The target is an RloB domain-containing protein from Arthrobacter sp. MYb211.

Target sequence: MSCHDVRDKAIDPFDIAVCLIDVDTHAKLKEALALAARNEISVVVSNLKFEVWLLWHVVESVTHFESKQLDRMMSEQKIFEKEKSLSPKFPVENYKRACQIARRADPKLGPGEIGPNSSTGMPWLIDILTSK

Starting minibinder sequence: NVEEEGEELVEKSSVLSFLRALANRVRYRIIDGYLTVIFRIEDKETGKSLDIYAIKESDGTHLLLIKKYN

A model of the two together, with the target as the first chain:
Amino acid sequence: MSCHDVRDKAIDPFDIAVCLIDVDTHAKLKEALALAARNEISVVVSNLKFEVWLLWHVVESVTHFESKQLDRMMSEQKIFEKEKSLSPKFPVENYKRACQIARRADPKLGPGEIGPNSSTGMPWLIDILTSK
Amino acid sequence: NVEEEGEELVEKSSVLSFLRALANRVRYRIIDGYLTVIFRIEDKETGKSLDIYAIKESDGTHLLLIKKYN
């Protein structure tokens, strides 16, 4: 809904519109995906949530996570500081490794698709940011 | 380093700077009826660049609007 509204208000056309959505917090996810497809918005879905993408920068475990378990692992790896900002030590340069792990979790996950727990469509977005 | 370009603020960045900003859930907004260019990622070898306008929705989702340049 909100993603659609913002794109409609843009003065100049854009080449790609991307929305990031978590399975954990979205009550009507499939309805949102259908709306996005009708409006040419590519959706990166993370199951359960975006934090799995961050965790894969520092661990290799491809497993089912409960939401509280994922939060505990994020805390144990010290990914966020007390004020909920990303740690200055967070190895963002490991994004290529995180992509490899995400592709191992679901090699065919594309935009607008819901993968298993755990999965993320972030590799597709990374390809956009780094490809030619 | 932020360059002002017309009525927009442009932050020249790398893929890494953008990914760090995204992970920090940096707030973005529409200013006076048009989007502010938040990040510009350039490939100096090809001359291609991406402008990324990022908006945080009220439900916490991120909308990225990407414009490609040669």

All structures and changes in binding described here are computational predictions, not experimental observations.

The first round makes the mutation F18L in the binder's second helix, where Phe18 rests against target Leu129. The change is computed to be unfavorable. Leu18 still reaches that residue, but binder Leu22 loses target Leu20 and Phe50, which suggests that the larger ring helps seat the helix. The starting design remains the parent, the design on which the next mutation is made.

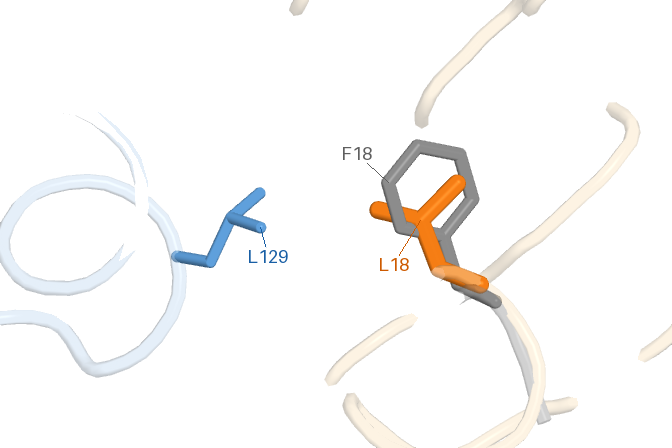
F18L beside target Leu129, with the old side chain in gray, the new one in orange and the target's residues in blue. Each close-up shows one of several predicted models, with close polar atoms joined by dashes; some don't hold up in repeat predictions, and the text doesn't count them.

Round 2 tries G60S in the binder's fourth strand, at a glycine with no consistent target contact. The variant scores about level with the parent and is not kept. Ser60 forms a hydrogen bond to target Thr25, which may do little more than replace bonds that both partners made with water.

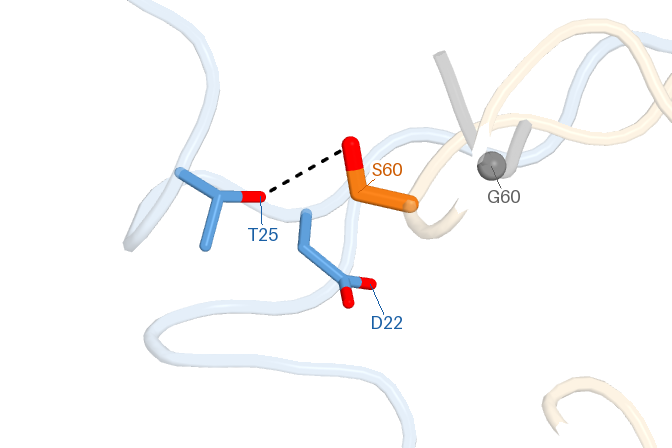
G60S with target Asp22 and Thr25.

Round 3 combines F18I, R25K and I66K. In the parent, Phe18 touches target Leu129, Arg25 forms a salt bridge with target Glu51, and Ile66 pairs its backbone with target Asp15 and Ile16. The set is predicted to weaken binding severely, and the binder can no longer be placed reliably. A charged lysine beside the target's largely nonpolar strand is one plausible cause, but the three effects cannot be separated.

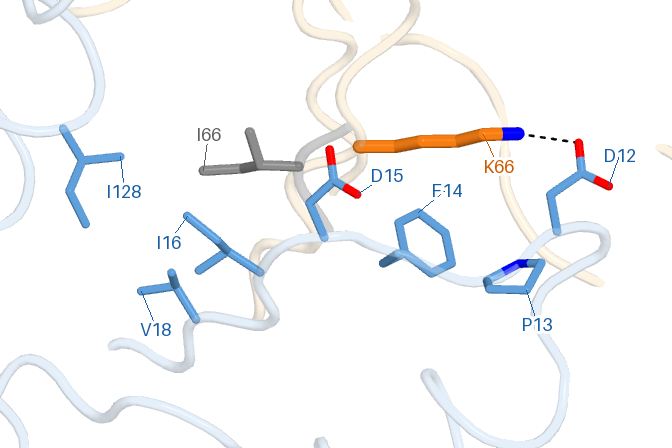
I66K with target residues including Phe14, Asp15, Ile16 and Val18.

Round 4 brings together L35I, K48R and L64H. Binder Leu35 and Lys48 only graze target Phe14 and Lys132, respectively, while binder Leu64 pairs its backbone with target Val18 and lies against Leu20 and Leu125 there. Predicted binding is essentially unchanged, and the parent stays. His64 keeps the backbone bond but loses the packing. Binder His62 also loses its backbone bond to target Leu20, while binder Leu63 gains target Ile41, so gains and losses may offset one another.

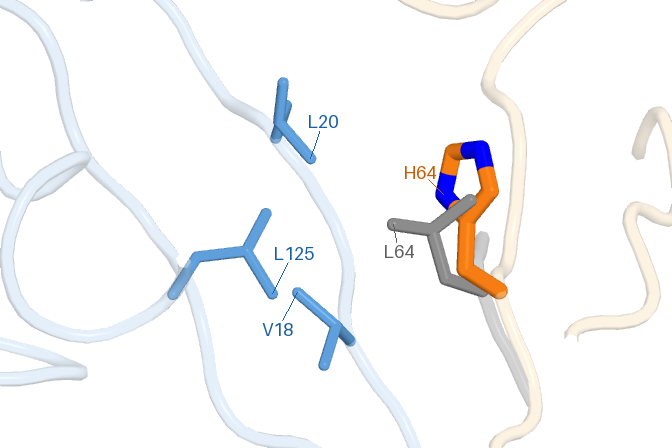
L64H with target Val18, Leu20 and Leu125.

In round 5, L16F replaces a second-helix leucine that sits against target Val92, Glu93 and Tyr95. The mutation is expected to reduce affinity. Phe16 touches the same residues, and binder Leu19 adds target Val92, so the contacts do not explain the decline. The rigid ring may simply fit this surface less comfortably.

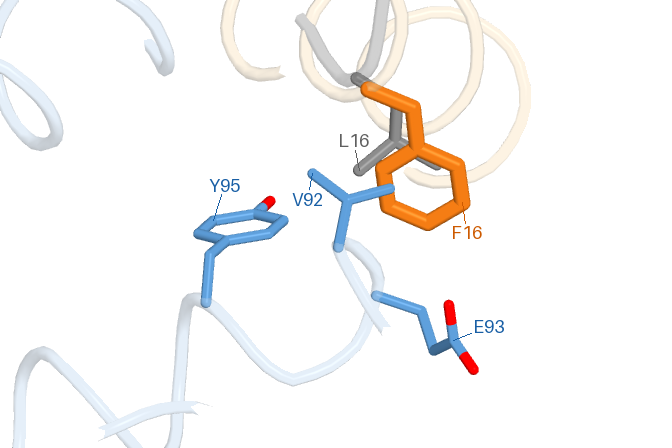
L16F with target Val92, Glu93 and Tyr95.

Round 6 tests Y34R in the second strand, where the binder's tyrosine has no lasting contact with the target. The mutation is computed to be neutral and is set aside. Arg34 finds no partner either, although binder Lys48 gains a hydrogen bond to the backbone of target Lys132. In this pose, position 34 appears to matter little.

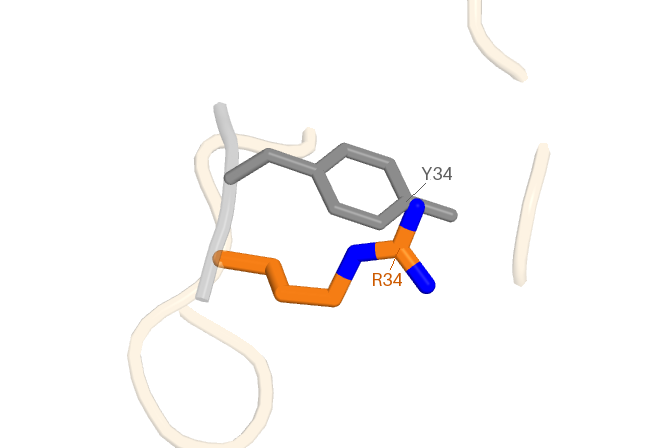
Y34R, with the old binder laid onto the new pose and no target residue near enough to draw.

Round 7 makes L65I, at a fourth-strand leucine that contacts target Phe14 and Ala17. The variant scores below the parent. Ile65 keeps target Ala17 but exchanges Phe14 for Asp15. Binder Tyr53 also loses target Phe14, and binder Ile66 and Lys68 lose their hydrogen bonds to target Asp15. Isoleucine branches closer to the backbone than leucine, and that shape probably disturbs this end of the strand pairing.

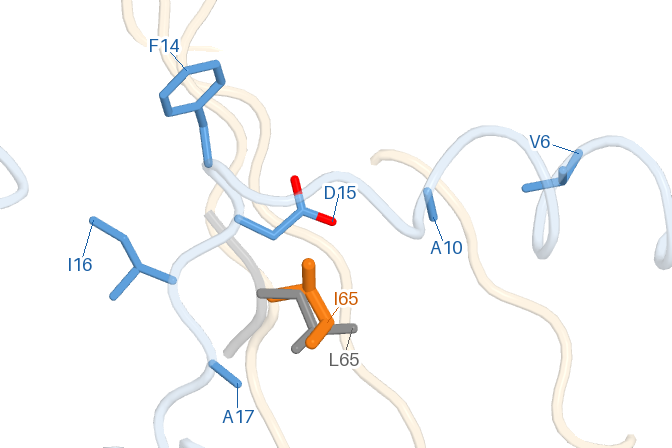
L65I with target residues including Val6, Phe14, Asp15 and Ala17.

Round 8 reverses a charge in the first helix with E11R. Binder Glu11 has no regular partner on the target. The mutation is predicted to strengthen binding, and the variant becomes the parent. Arg11 makes no persistent contact either. Binder Leu65 gains target Val6, while binder Leu22 and Asn24 stop packing against target Phe50 and Leu86, respectively. These shifts offer no clear explanation, though longer-range electrostatics could contribute.

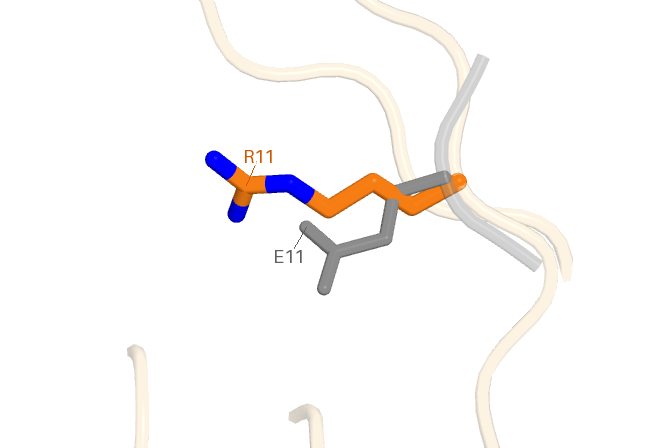
E11R, with no target residue close enough to show.

Round 9 applies E8H, L19F and L64M. Binder Glu8 lacks a stable contact, Leu19 lies against target Tyr95 and Ile126, and binder Leu64 against target Leu20 and Leu125. Together the mutations are computed to be strongly unfavorable. Phe19 extends to target Leu129 and Thr130, but binder Val15 loses target Tyr95 and Thr130. Met64 shifts its packing from target Leu125 to Val18, and binder His8 stays unengaged. The new ring may crowd its helical neighbor, although no single mutation can be blamed.

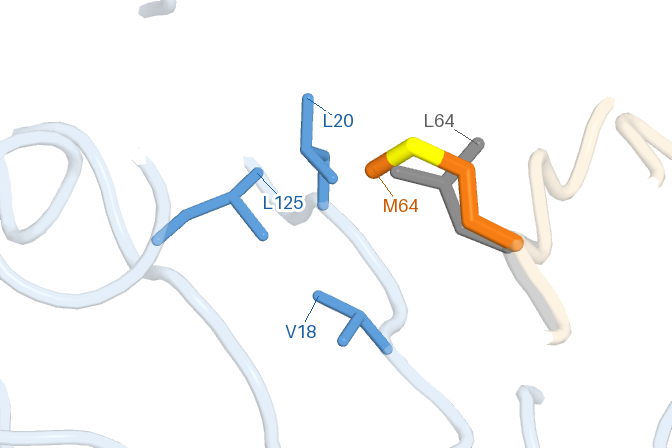
L64M with target Val18, Leu20 and Leu125.

Round 10 introduces A21S at a second-helix alanine that makes no sustained contact with the target. The variant scores far below the parent. Ser21 has no target partner, and binder Leu64 and Leu65 lose target Leu125 and Val6, respectively, even as the packing lost in round 8 returns. Serine favors helices less than alanine does, which might matter in this pose, but the contacts do not account for so large a drop.

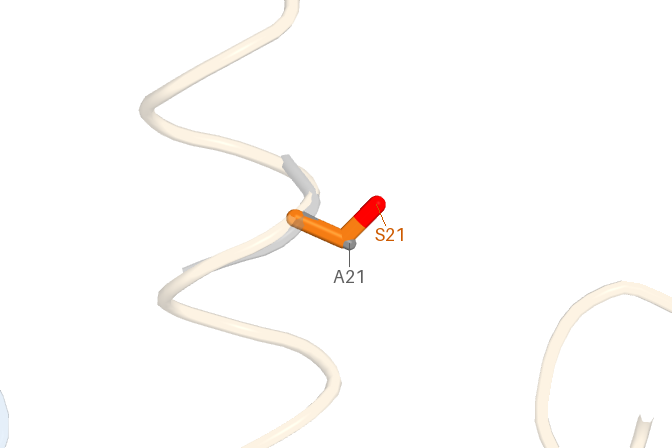
A21S, with no target residue within drawing distance.

In round 11, V15W enlarges a second-helix valine that touches target Tyr95 and Thr130. Affinity is expected to fall. Trp15 keeps both partners, hydrogen-bonds to the tyrosine and reaches target Ile126 and Leu129. However, binder Leu19 loses target Ile126, and binder Ala23 and Val26 lose target Leu54 and Phe50, respectively. The bulky indole seems to gain its contacts at its neighbors' expense.

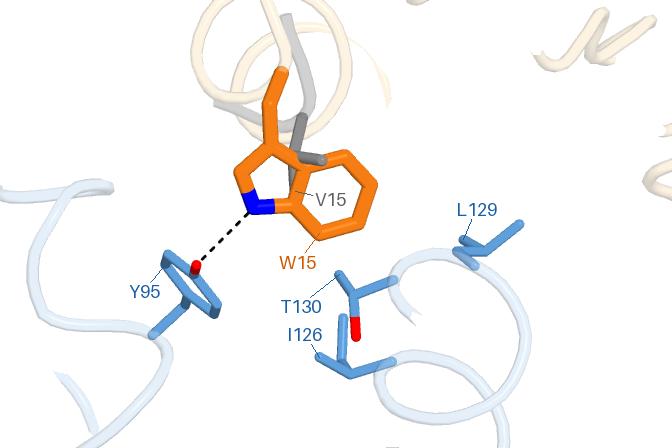
V15W with target Tyr95, Ile126, Leu129 and Thr130.

Round 12 combines Y34L, K48Q and I66L. In the parent, Tyr34 has no firm contact, Lys48 leans on target Lys132, and Ile66 pairs with the backbone of target Asp15 and Ile16. The combination is predicted to weaken binding greatly. Leu66 keeps the pairing and adds packing against target Ile16, but neither Leu34 nor Gln48 of the binder engages the target. Binder His62 loses its backbone bond to target Leu20, so a loosened strand pairing may contribute, although round 4 tolerates that same loss.

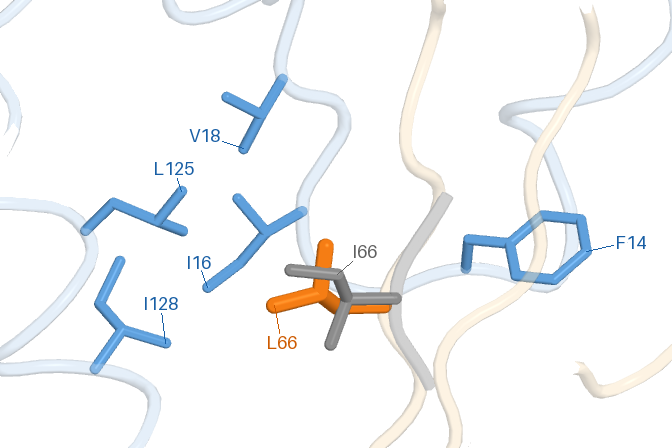
I66L with target Phe14, Ile16, Val18, Leu125 and Ile128.

Round 13 trims a first-strand side chain with I30V. Binder Ile30 has no consistent contact with the target. The mutation is computed to be favorable and joins E11R in the parent. Val30 also stays off the target, while nearby binder Tyr28 gains target Glu83 and binder Leu65 loses target Val6. The effect is presumably indirect, perhaps a small adjustment in how the strand sits.

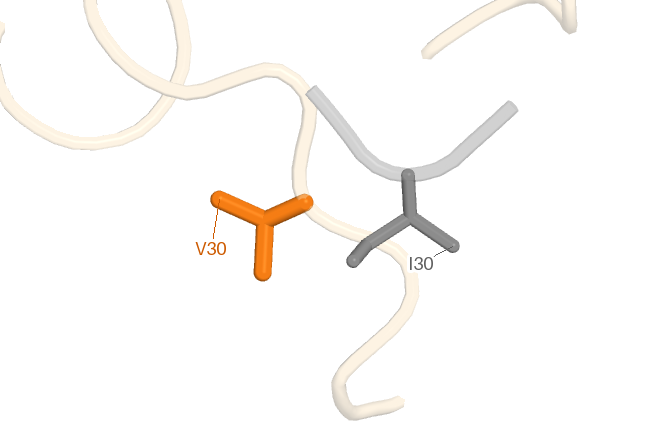
I30V, with no target residue near enough to appear.

Round 14 makes L16V, N24W and K67Y. Binder Leu16 contacts target Val92, Glu93 and Tyr95, binder Asn24 hydrogen-bonds to the backbone of target Leu86, and binder Lys67 brushes target residues 13 to 15. A large reduction in affinity is expected. Tyr67 gains a hydrogen bond and packing around target Asp12, Pro13 and Phe14. Yet binder Val16 loses target Glu93, binder Trp24 gives up the asparagine's hydrogen bond, and binder Tyr53 loses target Phe14. These losses may together outweigh the gains.

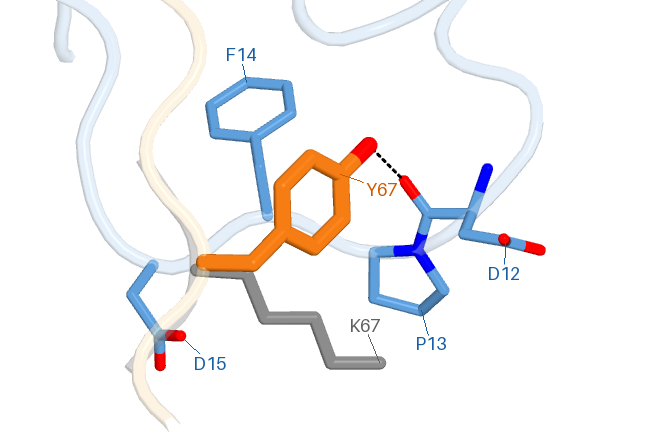
K67Y with target Asp12, Pro13, Phe14 and Asp15.

Round 15 joins L16F with L19K and H62N. The two binder leucines cover the target patch around Val92, Tyr95 and Ile126, and binder His62 pairs with the backbone of target Leu20. The variant scores far below the parent, and no dependable pose emerges. L16F alone is already computed to be unfavorable, and burying a lysine's charge against nonpolar residues could add to the cost, though that effect is not isolated.

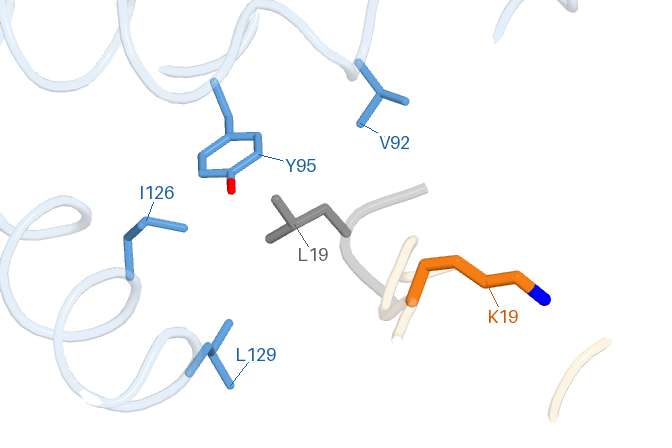
L19K laid onto the earlier design's pose, with target Val92, Tyr95, Ile126 and Leu129.

Round 16 combines R20K, A21S and Y34R. Binder Arg20 lies against target Leu86 and hydrogen-bonds to the target backbone at Ser87 and Phe90, while binder Ala21 and Tyr34 have no regular partners. The set is predicted to strengthen binding greatly, and all three mutations pass into the parent.

The pose shifts. Binder Lys20 lets go of the target, Ser21 settles against target Val92 as binder Leu16 leaves it, and Arg34 reaches target Met1. Binder Arg11, inherited from round 8, now forms a salt bridge with target Glu83 and backbone hydrogen bonds with target Lys84 and Ser85. Releasing the Arg20 anchor may allow this rearrangement, but R20K is never tested alone. On earlier parents, A21S is computed to be strongly unfavorable and Y34R neutral, so a mutation's value appears to depend on its company.

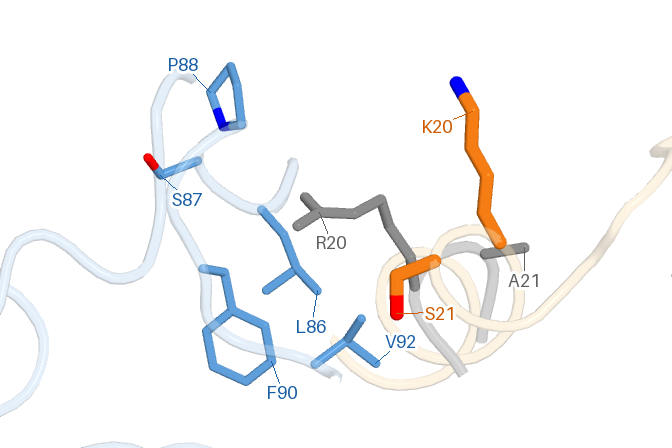
R20K and A21S with target Leu86, Ser87, Pro88, Phe90 and Val92.

Round 17 tries I41S in the second strand, where the binder's isoleucine only skims target Leu129. The mutation is expected to reduce affinity sharply and leaves the binder without a reliable placement. So light a contact hardly explains this. Ile41 may instead support the binder's own hydrophobic core, a role that a small polar serine would fill poorly.

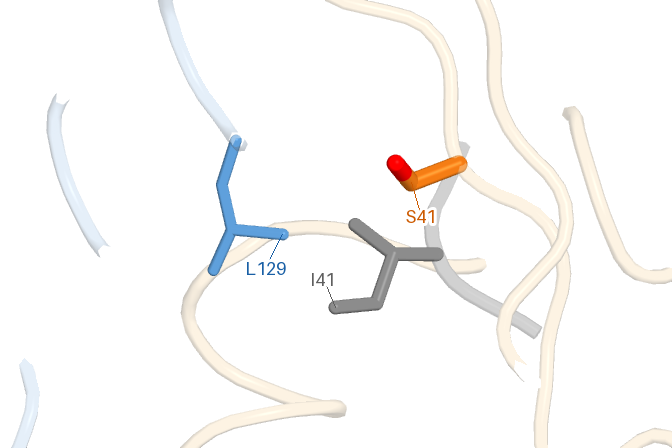
I41S with target Leu129.

The best design overall comes from round 16. It carries E11R, R20K, A21S, I30V and Y34R, scores far above the start, and has a confidently predicted interface.

Final sequence: NVEEEGEELVRKSSVLSFLKSLANRVRYRVIDGRLTVIFRIEDKETGKSLDIYAIKESDGTHLLLIKKYN

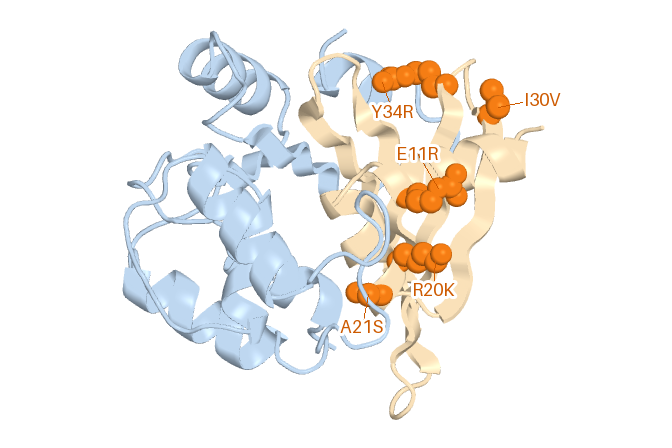
The final complex, with the target in pale blue, the binder in pale orange and side chains that differ from the start as orange spheres.

Against this target, the predictions favor a binder strand, residues 62 to 68, that pairs with the target backbone from Asp15 to Leu20. Nonpolar side chains accompany the pairing: binder Leu63 meets target Cys3 and Val6, binder Leu64 meets target Leu20, and binder Ile66 meets target Ile16. At binder position 65, leucine is favored over isoleucine for covering target Phe14 and Ala17. Alongside, binder Tyr53 and Ile55 cover target Phe14 and Val6, and binder Leu50 and Ile52 cover target Leu129.

The predictions also favor a helix lying across the target's hydrophobic surface. In the final pose, the ring of binder Phe18 sits among target Phe50, Trp53, Leu54, Met122 and Ile126. Binder Val15 meets target Leu20 and Phe50, and binder Ser21 and Leu22 meet target Val92. Polar residues secure the edge, with binder Arg11 paired to target Glu83 and binder Ser14 hydrogen-bonded to target Glu51.

Binder Lys20, Ser21 and Arg34 are supported as a set, and position 41 is best left hydrophobic. In the earlier pose, the predictions disfavor leucine at binder position 18, tryptophan at 15, phenylalanine at 16, and combinations that put lysine at 19 or 66. More generally, they disfavor added bulk that gains contacts for one side chain while its neighbors lose theirs.